# Mutational analysis of a minibinder against an Arm DNA-binding domain

The target was an Arm DNA-binding domain-containing protein from Enterobacterales.

Target sequence: MKLNARQVETAKPKDKPYKLADGGGMYLEVFPNGTKSWRMKYRIAGKEKRVVFGVYPTITLADARSKRDDAKKLLVNGVDPSAFKGNDSNL

Starting binder sequence: SLEEARRNRERIRQLKALYQVARNAEKTAPPELRRRLRAERRAIRRAYEDYLRTGRVPRRRFRRLKRRMMGLIIEAGVFSIEGDEEGQ

Co-folded model of the target and the binder:
């Protein structure tokens, strides 16, 4: 199920962090302190990893979706979006 | 060899993806960062042109280009690792 801008804006903090999915592994995580963080869960080489796209409202839903598309483009072509150091010893 | 050719195809595939993400990042980058992104995209384009002629992307060249471009993409704020959730 995809989010809309109203759902993102009106999401309220709870006692524990919770997630609102937008598809493709991307979600908004809402923290008890009120922070709303765009994140994407993905798998690479059998490992589950996460990358952060930024904090709402500085990063809007549209911005987060664009970053998801970029991350997916890297992933489908064999680049790990969270690997800043050379973990490609096989190449 | 077949294995060497496969490695070079994979290298160029990764560099092309980085090129495209960097091109997108330039749209919102500050002028100084945009200039650096463009310079690294040109370096990747040169490597791609060499690949079309030779079938090769030497390993040292590939690793350098990938490292430099990943660094710029991160500096541009496209992705970050846990704990770096400040707004741009």
């Amino acid at each position: 199920m995809k989010l809309n801008a109203r759902q993102v804006e009106t999401a309220k903090p709870k006692d524990k962090p919770y997630k609102l999915a937008d598809g493709g592994g991307m979600y908004l995580e809402v923290f008890p302190n009120g922070t709303k963080s765009w994140r994407m869960k993905y798998r690479i080489a059998g490992k589950e990893k996460r990358v952060v796209f930024g904090v709402y409202p500085t990063i809007t839903l549209a911005d987060a979706r664009s970053k998801r598309d970029d991350a997916k483009k890297l992933l489908v072509n064999g680049v790990d979006p969270s690997a800043f150091k050379g973990n490609d010893s096989n190449l | 060899s077949l294995e060497e050719a496969r490695r070079n195809r994979e290298r160029i595939r990764q560099l092309k993806a980085l090129y495209q993400v960097a091109r997108n990042a330039e749209k919102t980058a500050p002028p100084e960062l945009r200039r650096r992104l463009r310079a690294e995209r040109r370096a990747i384009r040169r490597a791609y042109e060499d690949y079309l002629r030779t079938g090769r992307v030497p390993r040292r060249r590939f690793r350098r280009l990938k490292r430099r471009m990943m660094g710029l993409i991160i500096e541009a704020g496209v992705f970050s690792i846990e704990g770096d959730e400040e707004g741009q």

All structures and effects described here were computed rather than measured, and real binding may differ.

1. The first mutant combined L18Y and K66R. Binder L18, in helix 1, had packed against target L74, while K66, in helix 3, had formed a salt bridge with target D88. According to the model, the pair probably lowered affinity greatly, and the starting design remained the parent. No reliable complex was obtained. Arginine preserves the charge, so crowding by the larger tyrosine is a plausible explanation, although neither mutation was tested alone.

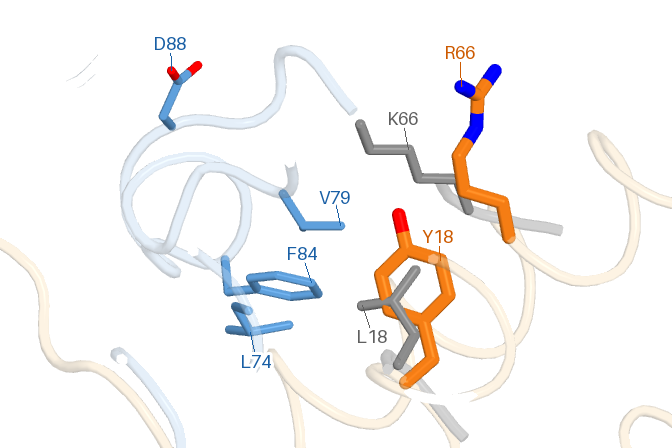
L18Y and K66R near target L74, V79, F84 and D88, with old side chains in gray, new ones in orange and target residues in blue. These views use one predicted model apiece and draw its polar contacts as dashes; a bond that most other predictions lack is treated as absent in the text.

2. N24K was paired with K66H. Binder N24, in helix 1, had hydrogen-bonded to target D70, and K66 had bridged to target D88. The mutations were predicted to improve binding, and this mutant became the parent. K24 formed a salt bridge with D70 and hydrogen bonds to target S66, including its backbone. H66 rested against target N87 instead of D88, and binder L18 gained contact with target V79. A long, positive side chain suits an acidic site, but the benefit could not be assigned to lysine alone.

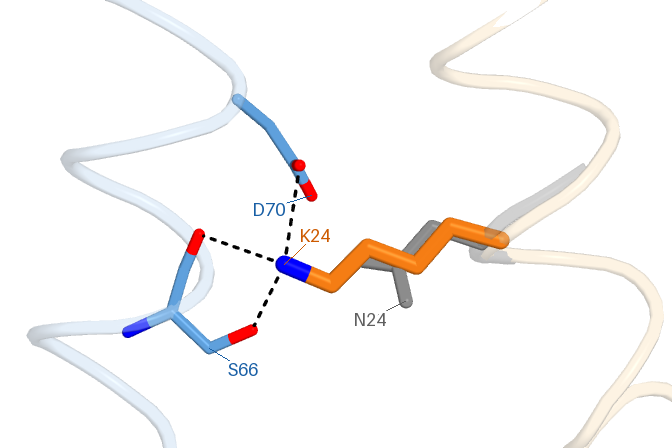
N24K beside target S66 and D70.

3. E86P altered the binder's C-terminal loop, where E86 had hydrogen-bonded to target N33. Introducing it left predicted affinity about the same, and the parent was retained. Proline made no persistent target contact, suggesting that this peripheral hydrogen bond contributed little.

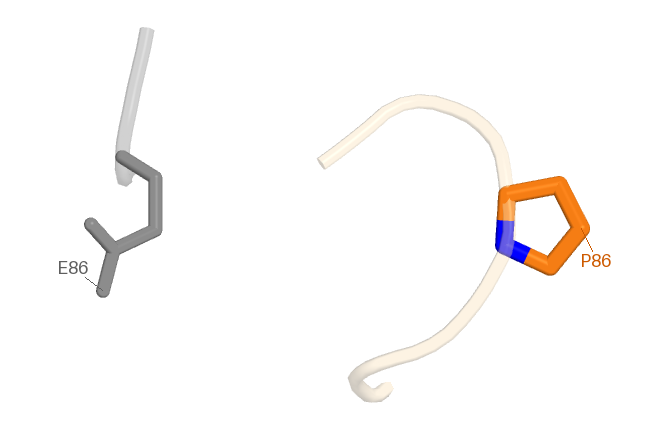
E86P, with the earlier binder superposed on the new pose and no target residue near enough to draw.

4. Q14R and E82L were made together. Binder Q14, in helix 1, had lain against target G78 and V79, hydrogen-bonding to the G78 backbone; loop residue E82 had formed salt bridges with target R39 and R50. The mutant was predicted to be far worse than the parent and was discarded. The model could not place it reliably. Leucine cannot pair with the arginines, and R14 may have fitted poorly where glutamine met the backbone; either could have been responsible.

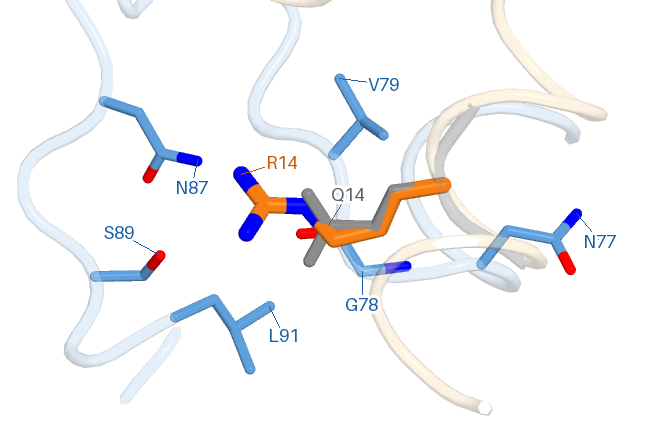
Q14R superposed on the parent's pose, with target N77, G78, V79, N87, S89 and L91.

5. I81V shortened a binder loop residue that had packed against target F84. With valine in place, expected affinity held, and the parent stood. V81 still reached F84 and also touched target S82, so the smaller branched side chain apparently covered this surface adequately.

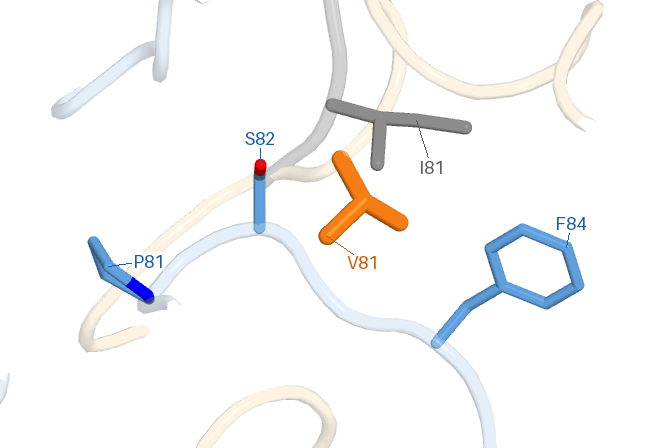
I81V beside target P81, S82 and F84.

6. F62L was combined with E85F. Binder F62, in helix 3, had contacted target L91, while loop residue E85 had lain against target S37 and V52 and formed a salt bridge with R39. In the model, the pair probably reduced affinity severely, and it was not kept. No dependable binding arrangement emerged. Losing the charge partner of R39, shrinking the surface offered to L91, or both could account for this.

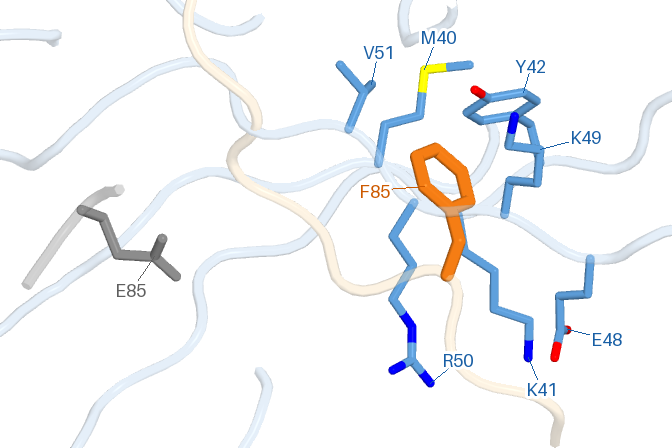
E85F superposed on the parent's pose, with target M40, K41, Y42 and E48 to V51.

7. The next mutant carried V21T and S80E. Binder V21, in helix 1, had packed against target D70 and L74, and loop residue S80 had made a backbone-to-backbone hydrogen bond with target V52. These mutations were expected to impair binding greatly, so the parent was unchanged. The complex was too uncertain to assign contacts. Threonine may have been too polar beside L74, or glutamate may have disturbed the loop's approach to the target strand.

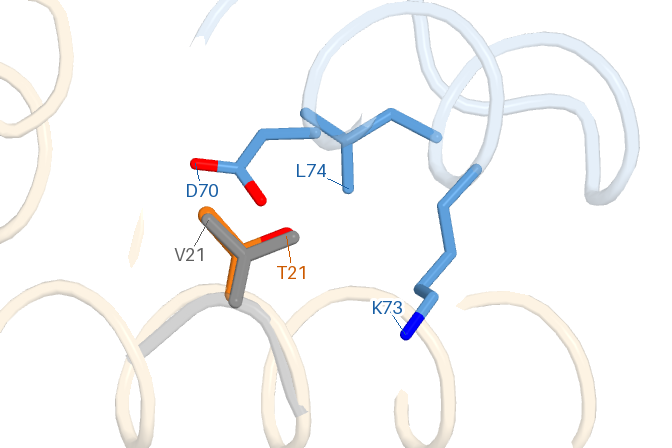
V21T superposed on the parent's pose, with target D70, K73 and L74.

8. F79R replaced a binder loop residue nestled among target V51, F53, D70, A71, L74 and P81. Introducing arginine sharply lowered predicted affinity, and the mutant was dropped. It had no credible bound structure. Because this mutation stood alone, it pointed directly to F79 as an anchor: the largely nonpolar pocket presumably favored an aromatic ring over a buried charge, even with D70 nearby.

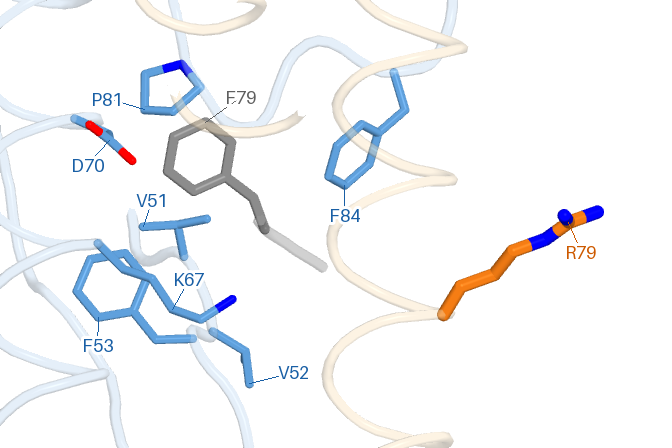
F79R superposed on the parent's pose, with target V51, V52, F53, K67, D70, P81 and F84.

9. I73F, in helix 3, was paired with G87A, in the terminal loop. Neither original binder residue had touched the target consistently. The mutant was predicted to bind better than the parent and replaced it. F73 only grazed target L74, and A87 remained without a stable contact. These contacts did little to explain the gain, which could not be attributed to either mutation.

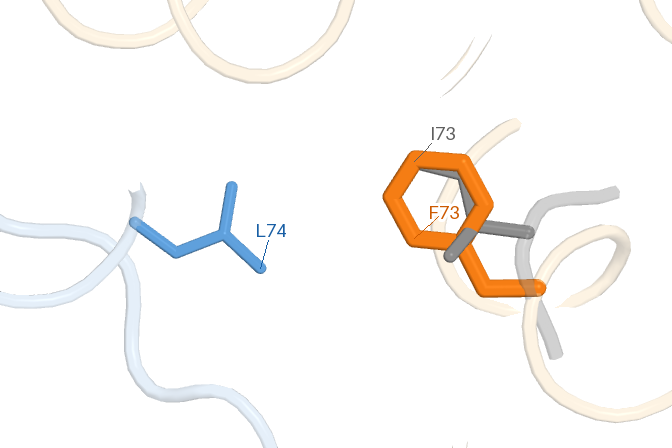
I73F beside target L74.

10. I74R changed a helix 3 residue of the binder that had packed against target F84. When arginine was introduced, predicted affinity rose, and the mutant became the parent. R74 kept the F84 contact, and binder F79 now reached F84 too. Binder E82 gained packing against target R39 while leaving V52. Arginine can lay its hydrocarbon stem or flat charged group against an aromatic ring, which may have helped, as may the resettled loop.

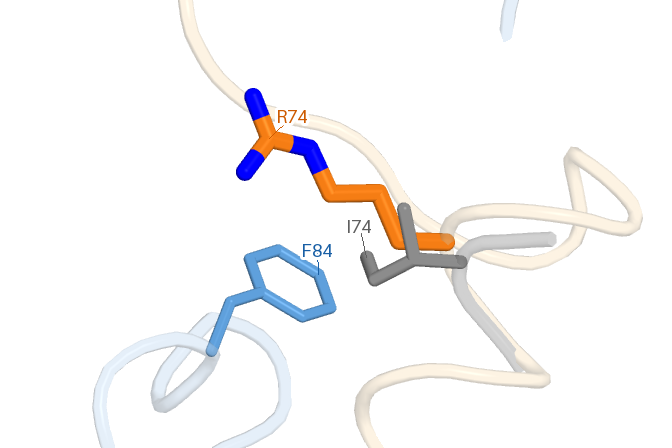
I74R beside target F84.

11. V78L enlarged a binder loop residue whose backbone had hydrogen-bonded to target K67. By the model's estimate it probably did not alter affinity, and it was not adopted. L78 made only marginal contacts with target V52, F53, K67 and D70. Packing was lost between binder L18, M70 and E82 and target V79, F84 and R39, respectively. The added bulk seemed to rearrange contacts without net benefit.

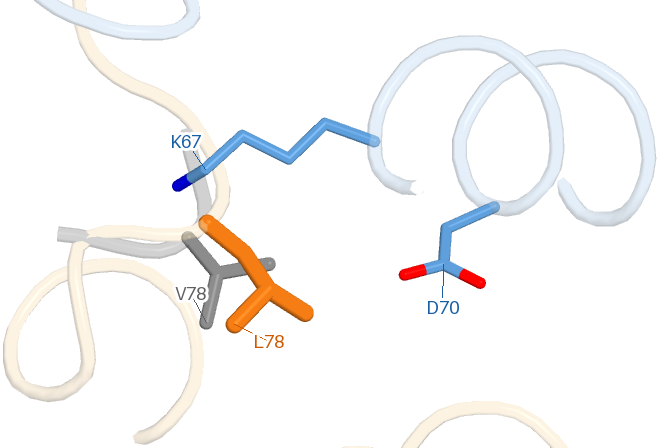
V78L beside target K67 and D70.

12. E10K and R11I changed adjacent helix 1 residues of the binder, both of which had packed against target L91. Together they were predicted to impair binding, and the parent was kept. Neither replacement held a target contact. Binder R7 and R59 also lost L91, and Q14 lost its hydrogen bond to the target G78 backbone. The pair appeared to dismantle much of the cradle around L91, though the individual contributions were unresolved.

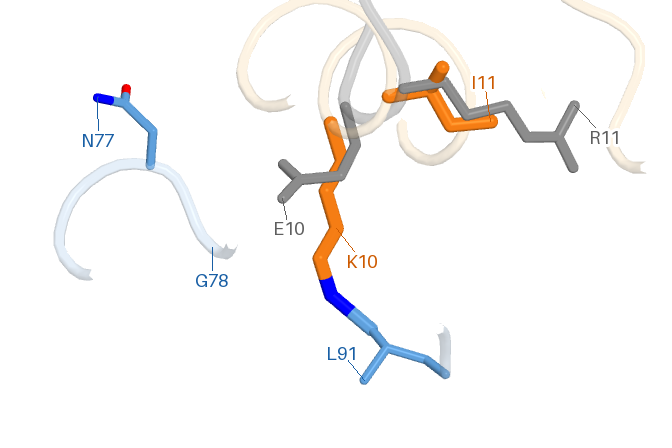
E10K and R11I near target N77, G78 and L91.

13. V78L was then combined with E86P. In this parent, the binder's V78 backbone bonded to target K67, while E86 had no lasting contact. Introducing both kept predicted affinity about level, and neither was carried forward. L78 retained the backbone bond this time, and P86 stayed free. Binder M70, E82 and E85 lost packing against target F84, R39 and S37, respectively. Both positions evidently tolerated these substitutions.

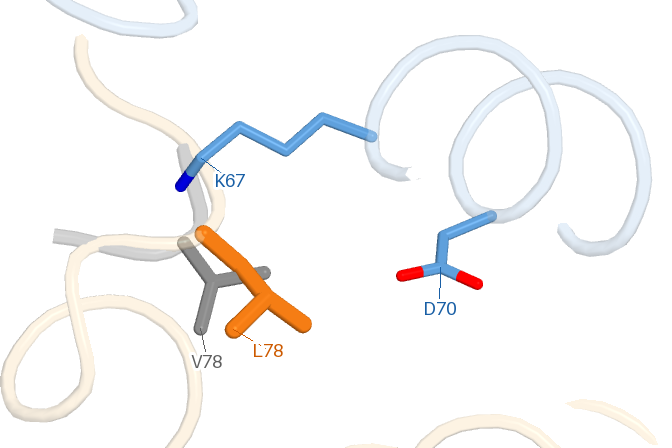
V78L of the double mutant, beside target K67 and D70.

14. E10Q accompanied R63K. Binder E10 had packed against target L91, and R63, in helix 3, had hydrogen-bonded to the backbone of target N87, S89 and L91. The mutant and parent were computed to be roughly equivalent, so the parent remained. Q10 preserved the packing, whereas K63 only brushed N87 and L91. This suggested that neither the charge at position 10 nor the R63 hydrogen bonds were essential.

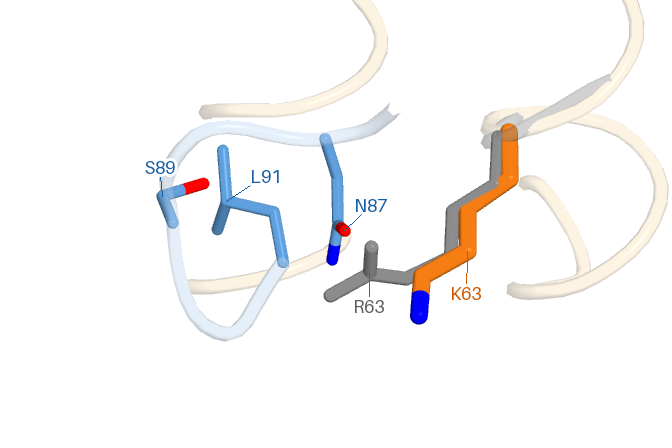
R63K beside target N87, S89 and L91.

15. R13P was paired with F62M. Binder R13, in helix 1, had hydrogen-bonded to the target V76 backbone and packed against N77; F62 had contacted target L91. With both mutations present, predicted affinity fell steeply, and they were rejected. P13 and M62 kept their packing partners, but the hydrogen bond disappeared. Binder R7, E10 and R11 all lost L91, although A17 gained target L74 and H66 gained L91. Proline lacks the backbone hydrogen that helices need and may have distorted helix 1, but a contribution from F62M could not be excluded.

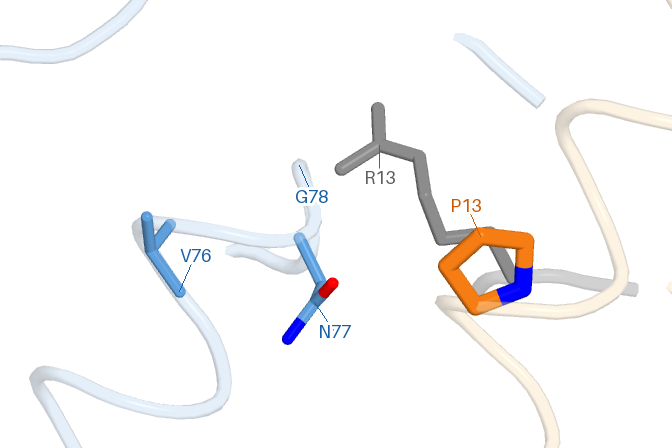
R13P beside target V76, N77 and G78.

16. E86P was tested alone in the current parent, where this binder loop residue had no regular target partner. It made little difference to predicted binding and was not kept. P86 likewise touched nothing consistently. Binder Q88 gained target F31, while R63 lost its bond to target N87 and E85 lost packing against target S37 and V55. These shifts were apparently minor or offsetting.

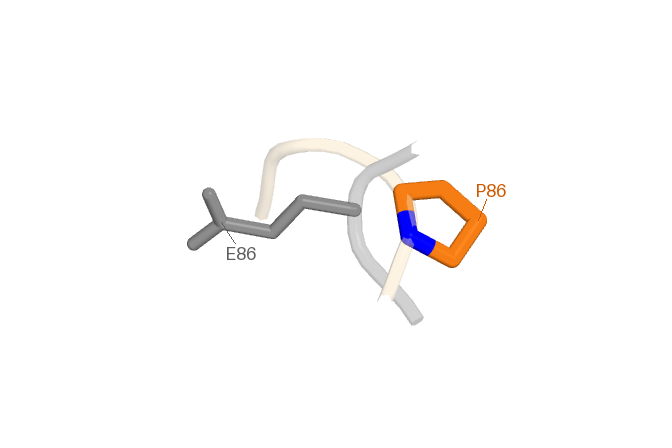
E86P, with no target residue near enough to draw.

17. I12M changed a helix 1 residue of the binder with no sustained target contact. Introducing methionine maintained predicted affinity, and the parent was retained. M12 also stayed off the interface, which probably explained the tolerance, although binder R63 lost its hydrogen bond to the target L91 backbone.

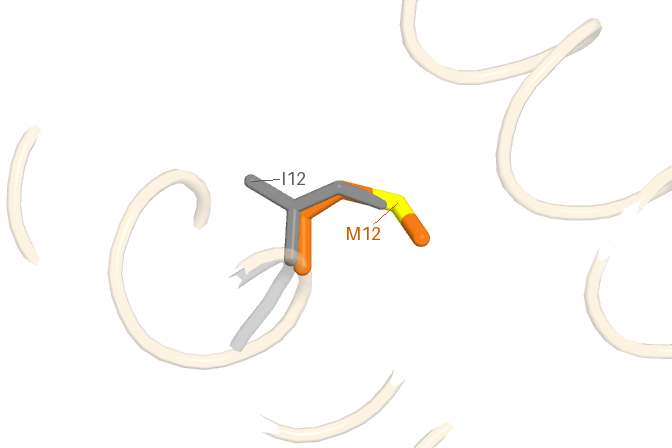
I12M, with no target residue within drawing range.

The best design was mutant 10, carrying N24K, K66H, I73F, I74R and G87A. It was predicted to bind far better than the starting design, with a confidently modelled interface.

Final binder sequence: SLEEARRNRERIRQLKALYQVARKAEKTAPPELRRRLRAERRAIRRAYEDYLRTGRVPRRRFRRLHRRMMGLFREAGVFSIEGDEEAQ

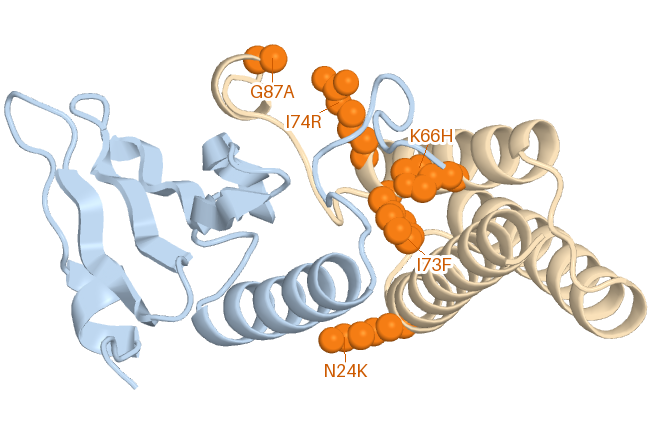
The final complex, with the target in pale blue, the binder in pale orange and side chains differing from the start as orange spheres.

The predictions favored an aromatic anchor at binder position 79, in the pocket around target V51, F53, A71 and L74. Beside it, the binder backbone bonded to target K67 through positions 77 and 78 and to V52 through position 80. Acidic E82 and E85 complemented target R39, with E82 also reaching R50. Binder M70, R74 and I81 covered target F84, and arginine was preferred to isoleucine at position 74.

Along helix 1, the favored design placed glutamine at 14 against the target G78 backbone, nonpolar residues at 18 and 21 against V79 and L74, and lysine at 24 beside D70. Binder R7, E10, R11, R59 and F62 surrounded target L91. Positions 12, 78, 81 and 86 tolerated the substitutions tried.

The predictions argued most directly against arginine at binder position 79. Evidence from double mutants also cautioned against proline within helix 1, larger residues at 14, 18 or 80, polarity at 21, hydrophobic replacements for E82 or E85, and disruption of the cradle around target L91.